Reading a nanobody interface on a DUF7587 domain, one change at a time

One glutamate stands out on the surface of this target, the DUF7587 domain-containing protein. It sits on a helix, carries a negative charge, and is met by residues from all three of the binder's variable loops. The binder is a nanobody, a single antibody domain that reaches its target mainly through three loops, CDR1, CDR2 and CDR3. None of the binders here has been made or tested in a laboratory: the structures come from computation, and so do the rankings, which are predictions of binding.

Target sequence (possibly one domain of the full protein): MAEYGYRYRYFYRVEDEHSQAVTTPGKGISAAGRAGINLGATYGNQAEELRWNLQNHLDWSSNYESPFISAYDDEDVAFSIAEGRKEKLGRQHVTVTKIDVSKVHGQVEFRELRPLAERLGIWIPDKAYHNSEREWIFLHDIPDEAVVGVVEF

Starting nanobody sequence: QVQLQESGGGLVQPGGSLRLSCTASESISNFYLMGWYRQISGKERELVARIFRLDGRTDYSDSVKGRFTITRDNTKNTVYLQMNSLKRGDTAVYYCNARRALGNYVENIWGQGTQVTVSS

Co-folded model of the target and the binder:
């Protein structure tokens, strides 16, 4: 965990009333889905499973329960997205949660989205593309101990 | 406390131009978002234009897109709204807004407003 250095220590999750993954005070952040995923998979059935789940995670019209939690490695990116959800989408309950992965005592798995999508041959939809540069995905859960702040918009 | 000082409002004919300025009492790099809102008499305050600290991304309301331009000058702690091709429907009090996180909430800081009147 500390081997990532300070650049990959803080992450910022934008959440609203339509988000699948939810932050619960005292319990951290939980993805909606629980599919068993090997984020490091490069070939075979495990890679196909990873590809399918990531493609569906990025599909905004999907009725699919994602095992992933999206977050951003830049606070201003997260604030920009949160403002857009309020102003352009009319969301009423928008938060940005600050995540400090150095506080995790156990394991938390995460990958940078664009290199992962490139390796898997996944197309990132146009609506999501601009902010995907700073986007990371986390698998299943972010422990409560890593949740170090929440800003309500 | 942070102060936002607006200037540049006034009376102009349809088709004319004005430039509004909003100068902050501290560095504008402290605010992740600055912008201009307006209140047309009898209506609620509405977004006109905004500019993000992040790389200068901008948003415009549909009613002003292509006619108004928001810019930022960090060295003068000032945000500008260039208003071209003004219409009678642009008549309003224009307010500068700046936003930052303060504890668990977004703090909204407002200027006093400057009147823009488009009339022949």
């Amino acid at each position: 965990m500390a081997e990532y250095g300070y650049r990959y220590r803080y992450f910022y999750r934008v959440e609203d009333e339509h988000s699948q993954a939810v932050t619960t005070p005292g319990k951290g952040i939980s993805a909606a889905g629980r599919a068993g995923i090997n984020l490091g998979a490069t070939y075979g059935n495990q890679a196909e499973e990873l590809r399918w789940n990531l493609q569906n995670h990025l599909d905004w019209s999907s009725n699919y329960e994602s095992p992933f939690i999206s977050a951003y490695d830049d606070e201003d990116v997260a604030f920009s997205i949160a403002e857009g959800r309020k102003e352009k989408l009319g969301r009423q309950h928008v938060t940005v949660t600050k995540i400090d992965v150095s506080k995790v005592h156990g394991q938390v798995e995460f990958r940078e989205l664009r290199p992962l999508a490139e390796r898997l041959g996944i197309w990132i939809p146009d609506k999501a593309y601009h902010n995907s540069e700073r986007e990371w995905i986390f698998l299943h859960d972010i422990p409560d101990e890593a949740v170090v702040g929440v800003v309500e918009f | 406390q942070v102060q936002l000082q607006e200037s540049g409002g006034g009376l102009v004919q349809p088709g004319g131009s004005l430039r509004l300025s909003c100068t902050a009492s501290e560095s504008i790099s402290n605010f992740y978002l600055m912008g201009w809102y307006r209140q047309i008499s009898g209506k609620e305050r509405e977004l006109v234009a905004r500019i993000f600290r992040l790389d200068g991304r901008t948003d415009y309301s549909d009613s002003v897109k292509g006619r108004f331009t928001i810019t930022r000058d960090n060295t003068k702690n000032t945000v500008y709204l260039q208003m071209n091709s003004l219409k009678r429907g642009d008549t309003a009090v224009y307010y500068c807004n700046a936003r930052r996180a303060l504890g668990n909430y977004v703090e909204n800081i407002w200027g006093q407003g400057t009147q823009v009147t488009v009339s022949s």

Residues are numbered sequentially along each chain, not by an antibody numbering scheme. The glutamate is target E83. In the starting model, binder Y32 and L33 (CDR1), R50 and F52 (CDR2) and R99 (CDR3) all touch it, with both arginines forming salt bridges to it. Around it on the target lie other acids, D76, E87 and E152, a lone base, K88, and a greasy patch that includes V77, F79, V151 and F153. CDR2 runs along the helices, while CDR3 lies beside the strand holding V151 and E152, joined to it by backbone hydrogen bonds.

Each candidate below is compared with the parent sequence, meaning the best design so far. At the outset, that is the starting nanobody.

1. The first candidate carries A101L in CDR3. In the parent sequence, A101 is a small side chain resting against target F79 and V151. The candidate ranks far worse, and the parent sequence stands. The model no longer settles on a binding arrangement, so no new contacts can be read. Leucine is greasy like alanine but considerably larger, so a likely reason is that this spot lacks room for it.

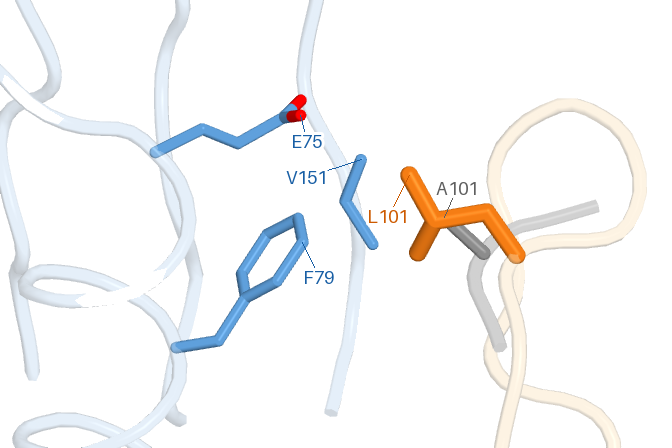
Change A101L beside target residues E75, F79 and V151, with the old side chain in gray, the new one in orange and the target in blue. In every panel, a dashed line is a polar contact in that particular model; the text counts only contacts that most of the models share.

2. The next change is L54P, in CDR2. L54 lies against target D76 and V77, offering V77 a greasy partner. With proline there, the candidate ranks far worse than the parent sequence, which is kept. Again the prediction gives no dependable placement of the binder. Proline restricts the backbone as well as altering the side chain, and a loop held in the wrong shape may be the cause.

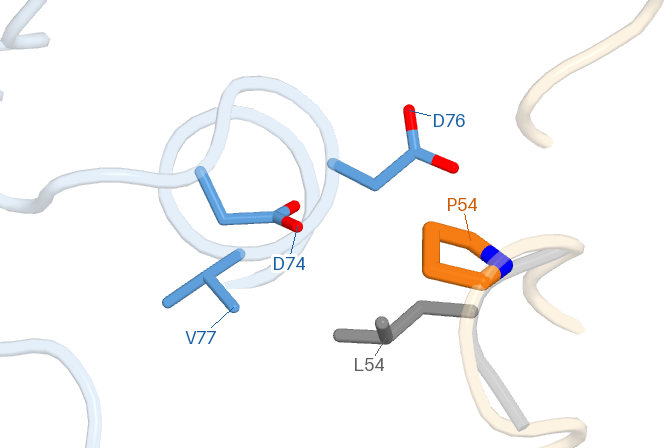
Change L54P, laid onto the earlier design's pose, near target residues D74, D76 and V77.

3. Two changes arrive together, R50S in CDR2 and N104A in CDR3. R50 forms a salt bridge with target E83 and lies along E87; N104 is tied to E152 backbone to backbone. The pair ranks about the same as the parent sequence, so neither change is carried forward. S50 has no lasting contact with the target, while A104 keeps the backbone hydrogen bond, which doesn't depend on the side chain. Losing a salt bridge at so little predicted cost is surprising; perhaps R99, which also pairs with E83, covers for it.

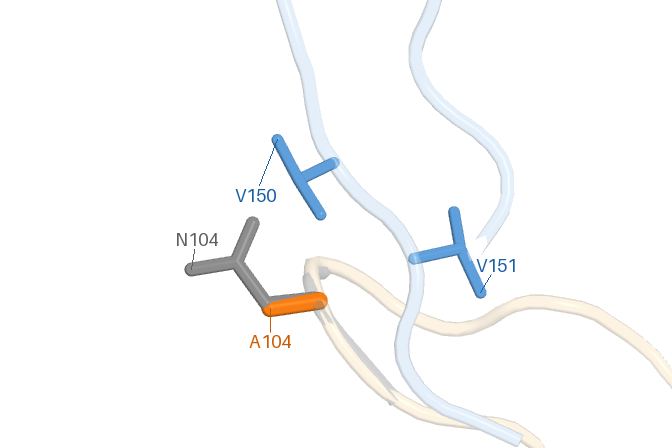
Change N104A beside target residues V150 and V151.

4. R57L replaces a charged CDR2 side chain with a greasy one. R57 hydrogen-bonds to target S80 and H130 and also lies against H130. This candidate ranks better, and L57 joins the parent sequence. The new leucine only grazes S80 and H130, so the contacts alone don't explain the gain. A cautious inference is that the arginine's polar contacts were worth little here.

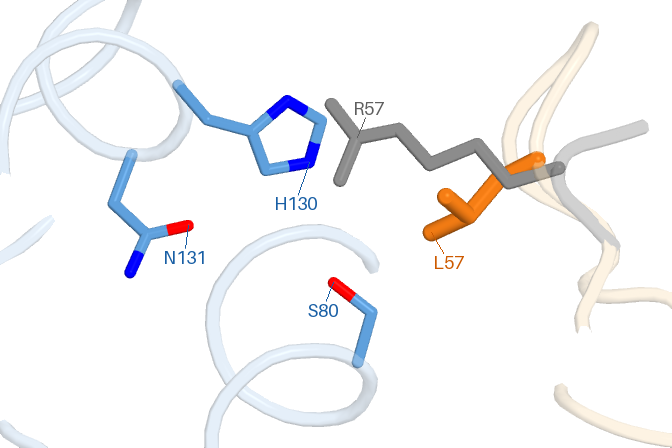
Change R57L beside target residues S80, H130 and N131.

5. R53N/L57F alters two CDR2 positions. R53 forms a salt bridge with target D76 and rests against it, while L57, newly in the parent sequence, lightly touches S80 and H130. The double change ranks far worse, and both are dropped. No trustworthy binding arrangement emerges. Asparagine has no charge to offer D76, which may contribute, but the larger ring at 57 could equally be at fault, and this pair can't separate them.

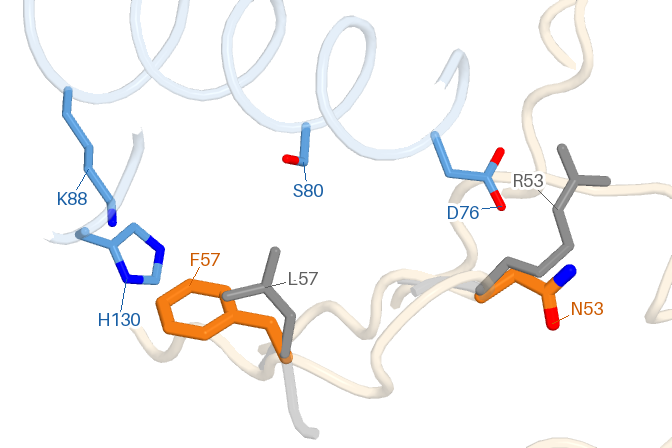
Changes R53N and L57F, laid onto the earlier design's pose, near target residues D76, S80, K88 and H130.

6. D59W puts a large aromatic residue where CDR2 has an acid. D59 forms a salt bridge with K88, the lone base in this part of the target. The candidate ranks worse, though not drastically so, and D59 remains. W59 finds no lasting partner on the target. The simplest reading is that tryptophan, having no negative charge, can't replace the pairing with K88.

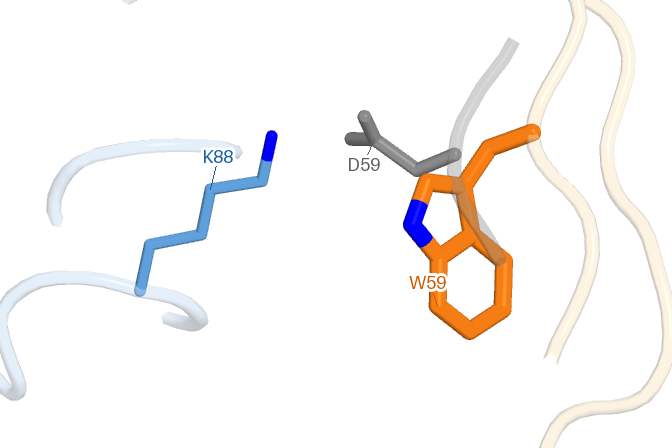
Change D59W beside target residue K88.

7. V106R swaps a compact, greasy CDR3 residue for a long, charged one. V106 nestles against the aromatic ring of target F153. The result ranks far worse than the parent sequence, which is unchanged. The model loses confidence in how the two proteins meet. A charged side chain is probably a poor companion for F153, even with acids elsewhere on the surface.

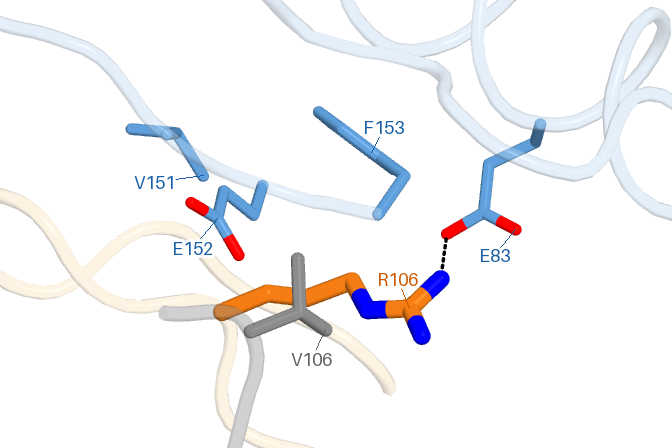
Change V106R near target residues E83, V151, E152 and F153.

8. L57F returns, this time paired with Y105M in CDR3. L57 grazes target S80 and H130, and Y105 has similarly light contact with V151 and E152. Together they rank far worse, so L57 and Y105 both stay. Once more there is no reliable pose to inspect. L57F has now appeared in two pairs with the same outcome, which raises suspicion that the bulkier ring fits badly, but neither pair isolates it.

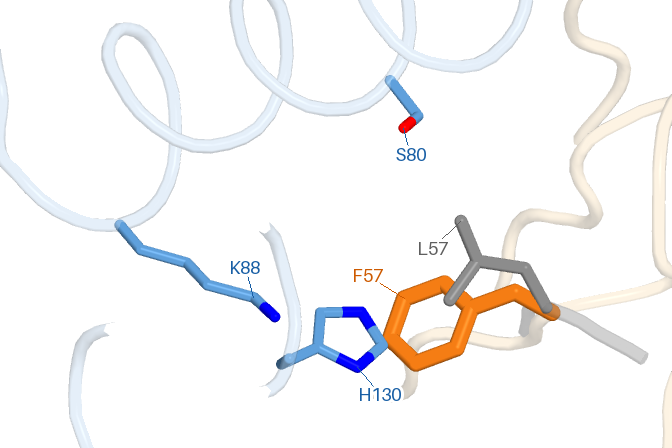
Change L57F, laid onto the earlier design's pose, near target residues S80, K88 and H130.

9. Y32F/Y105F removes a hydroxyl group from each of two tyrosines. Y32, in CDR1, lies against target F79, E83 and F153 and hydrogen-bonds to E83; Y105 lightly touches V151 and E152. This candidate ranks worse, and both tyrosines are retained. F32 still meets the same three residues but has lost the hydrogen bond, while F105 touches what Y105 did. The missing bond to E83 is the visible difference and a plausible reason, although the changes were made together.

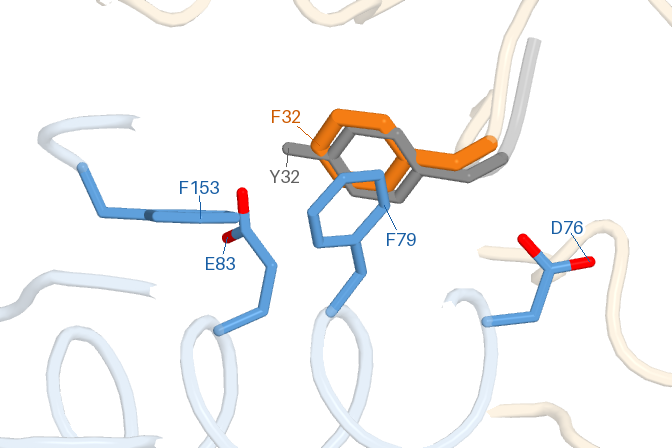
Change Y32F beside target residues D76, F79, E83 and F153.

10. Y32T changes the same CDR1 position alone. It takes away the aromatic ring that lies against target F79, E83 and F153, along with the tyrosine's hydrogen bond to E83. The candidate ranks far worse, and Y32 stays in place. The prediction can't place the binder with any certainty. Threonine does have a hydroxyl, but it is much smaller and has no ring, so the lost aromatic surface is a likely reason.

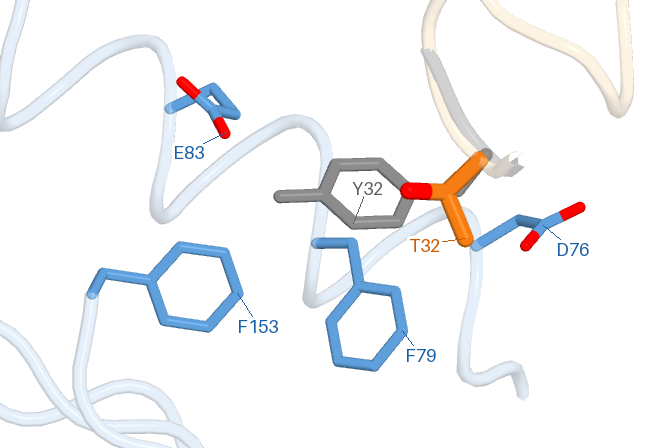
Change Y32T, laid onto the earlier design's pose, near target residues D76, F79, E83 and F153.

11. R53E/V106I joins a charge reversal in CDR2 to a small enlargement in CDR3. R53 pairs with target D76, and V106 rests against F153. The combination ranks far worse, leaving the parent sequence as it was. No convincing arrangement is found. Glutamate at 53 would bring a negative charge towards the negative D76, a likely source of trouble, but isoleucine's share in the result is unknown.

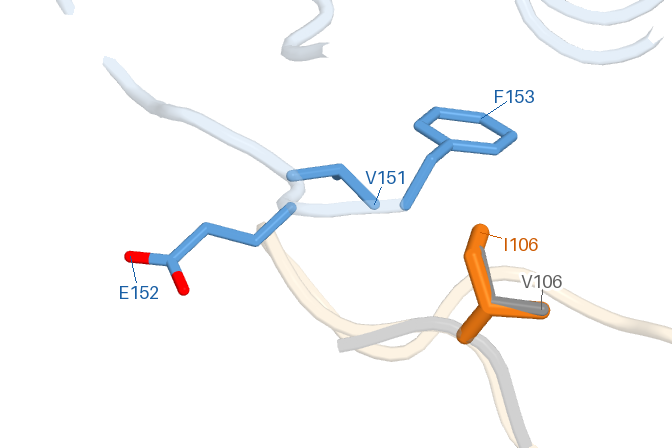
Change V106I, laid onto the earlier design's pose, near target residues V151, E152 and F153.

12. T58Q/N104R changes one residue in CDR2 and one in CDR3. T58 has no lasting contact with the target; N104 holds its backbone hydrogen bond to E152. The pair ranks better, and both changes enter the parent sequence. Q58 is still without a target partner. R104 keeps the backbone bond and adds a salt bridge to E152, while neighboring Y105 now lies more firmly against that residue. The new pairing of opposite charges is the likely reason, though T58Q hasn't been tested apart from it.

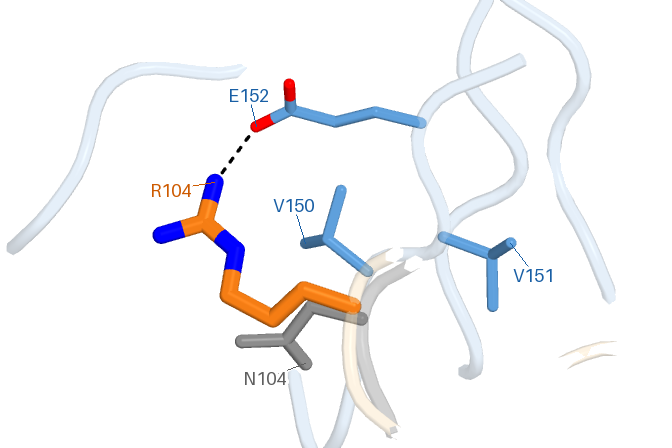
Change N104R beside target residues V150, V151 and E152.

13. D55K reverses a charge in CDR2. D55 makes no lasting contact with the target in the parent sequence. The candidate ranks better, and K55 is carried forward. K55 touches nothing on the target either, so the contacts don't account for the improvement. A positive charge may simply suit a binder facing a largely acidic surface, but that is only a general inference.

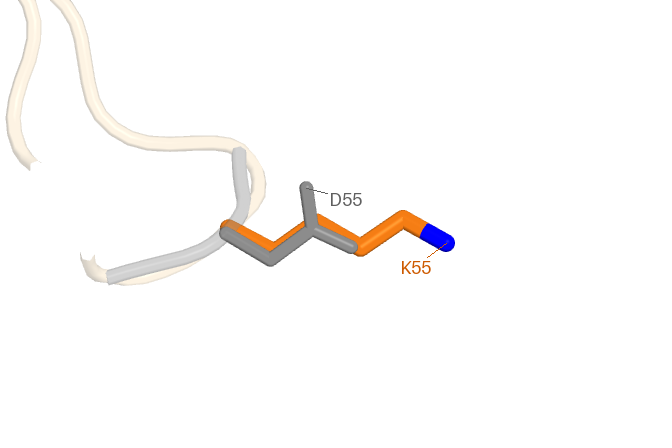
Change D55K, with no target residue close enough to be drawn.

14. R99G strips the side chain from a CDR3 arginine. R99 forms a salt bridge with target E83, the glutamate at the middle of the site. Without it the candidate ranks far worse, and R99 is kept. The modelled complex loses its definition. Glycine can't supply the missing charge, and it also makes the loop more flexible; the lost charge is the more direct explanation.

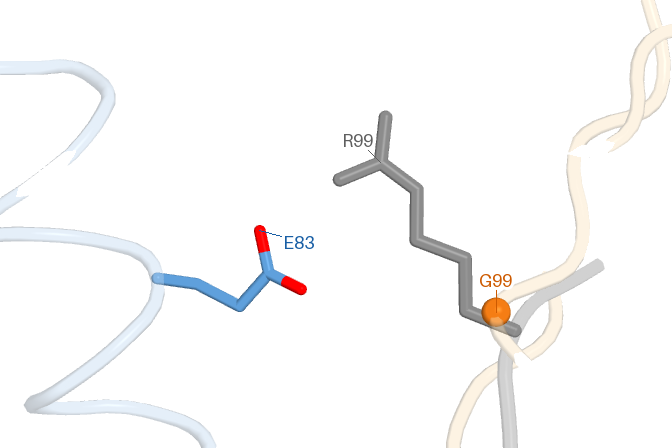
Change R99G near target residue E83.

15. L54N/D59E makes two CDR2 changes. L54 rests against target D76 and V77, and D59 pairs with K88. The candidate ranks worse, so neither is adopted. N54 still meets D76 but no longer V77, whereas E59 preserves the salt bridge with K88. The visible loss is therefore at 54, where a polar side chain is a poor match for valine, though the longer acid at 59 can't be cleared entirely.

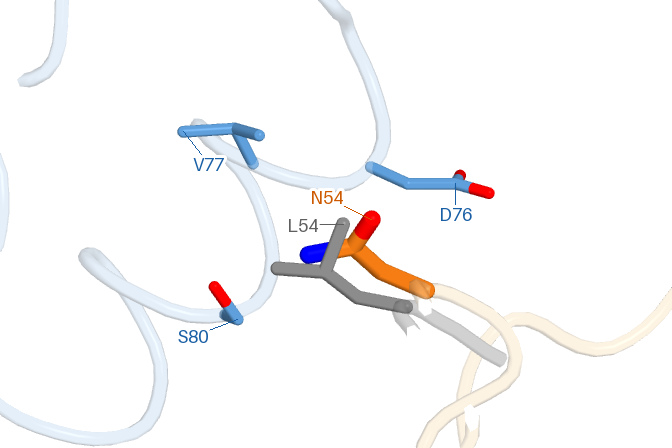
Change L54N beside target residues D76, V77 and S80.

16. Y32I/L33Y changes two neighbors in CDR1. Y32 touches target F79, E83 and F153 and hydrogen-bonds to E83; L33 also lies against E83. The pair ranks far worse, and the parent sequence holds. I32 keeps only F79, while Y33 stays on E83 and gains a hydrogen bond to it. Other contacts shift too: R50 moves its salt bridge from E83 to E87, binder Y37 hydrogen-bonds to E87, F52 leaves E83, and R53 loses its salt bridge with D76. The new hydrogen bond apparently doesn't make up for this wider disturbance.

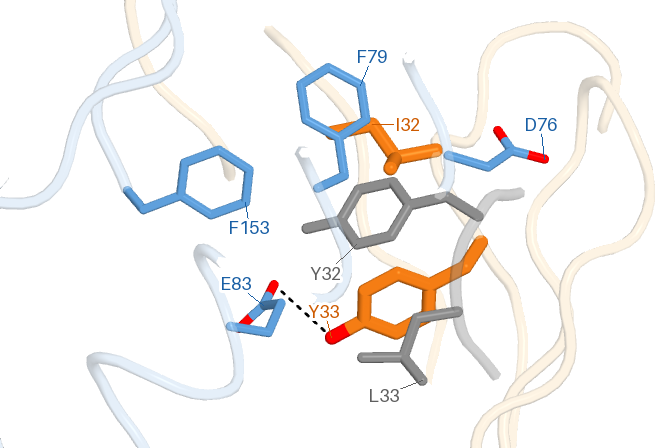
Changes Y32I and L33Y beside target residues D76, F79, E83 and F153.

The best design overall is the parent sequence reached with D55K. It differs from the starting nanobody by R57L, T58Q, N104R and D55K, and it ranks far better than that start.

Final nanobody sequence: QVQLQESGGGLVQPGGSLRLSCTASESISNFYLMGWYRQISGKERELVARIFRLKGLQDYSDSVKGRFTITRDNTKNTVYLQMNSLKRGDTAVYYCNARRALGRYVENIWGQGTQVTVSS

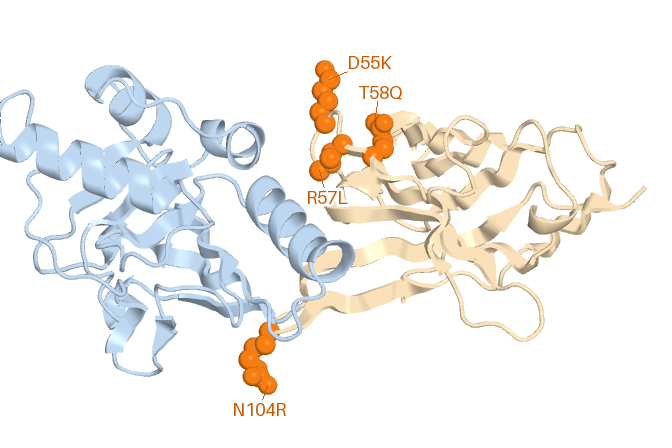
The whole final complex, with the target in pale blue, the binder in pale orange and the side chains that differ from the start as orange spheres.

What does this target want from a binder? The predictions favor positive charge facing its acids. R99 opposite E83 is the clearest case, since removing it alone is predicted to be very costly. R53 opposite D76 looks valuable too, although both of its replacements were tested in pairs. R104 opposite E152 is a promising addition, with the credit shared with T58Q. R50 also pairs with E83, yet its replacement by serine, alongside N104A, made little difference. The reverse holds at K88, where the predictions favor an acid at position 59.

The greasy patch calls for side chains matched in size. At 32, tyrosine suits both F79 and F153 and also reaches E83; no replacement tried there ranked as well. Position 101 favors a small residue such as alanine, 106 a compact greasy one such as valine, and 54 a leucine that can meet V77. At 57, leucine is preferred to arginine, and phenylalanine is doubtful.

The predictions therefore advise against enlarging 101, placing charge at 106, putting proline at 54 or giving up the ring at 32. They also carry a caution: K55 helps without touching the target, so a contact list is a guide to the interface, not a full account of it.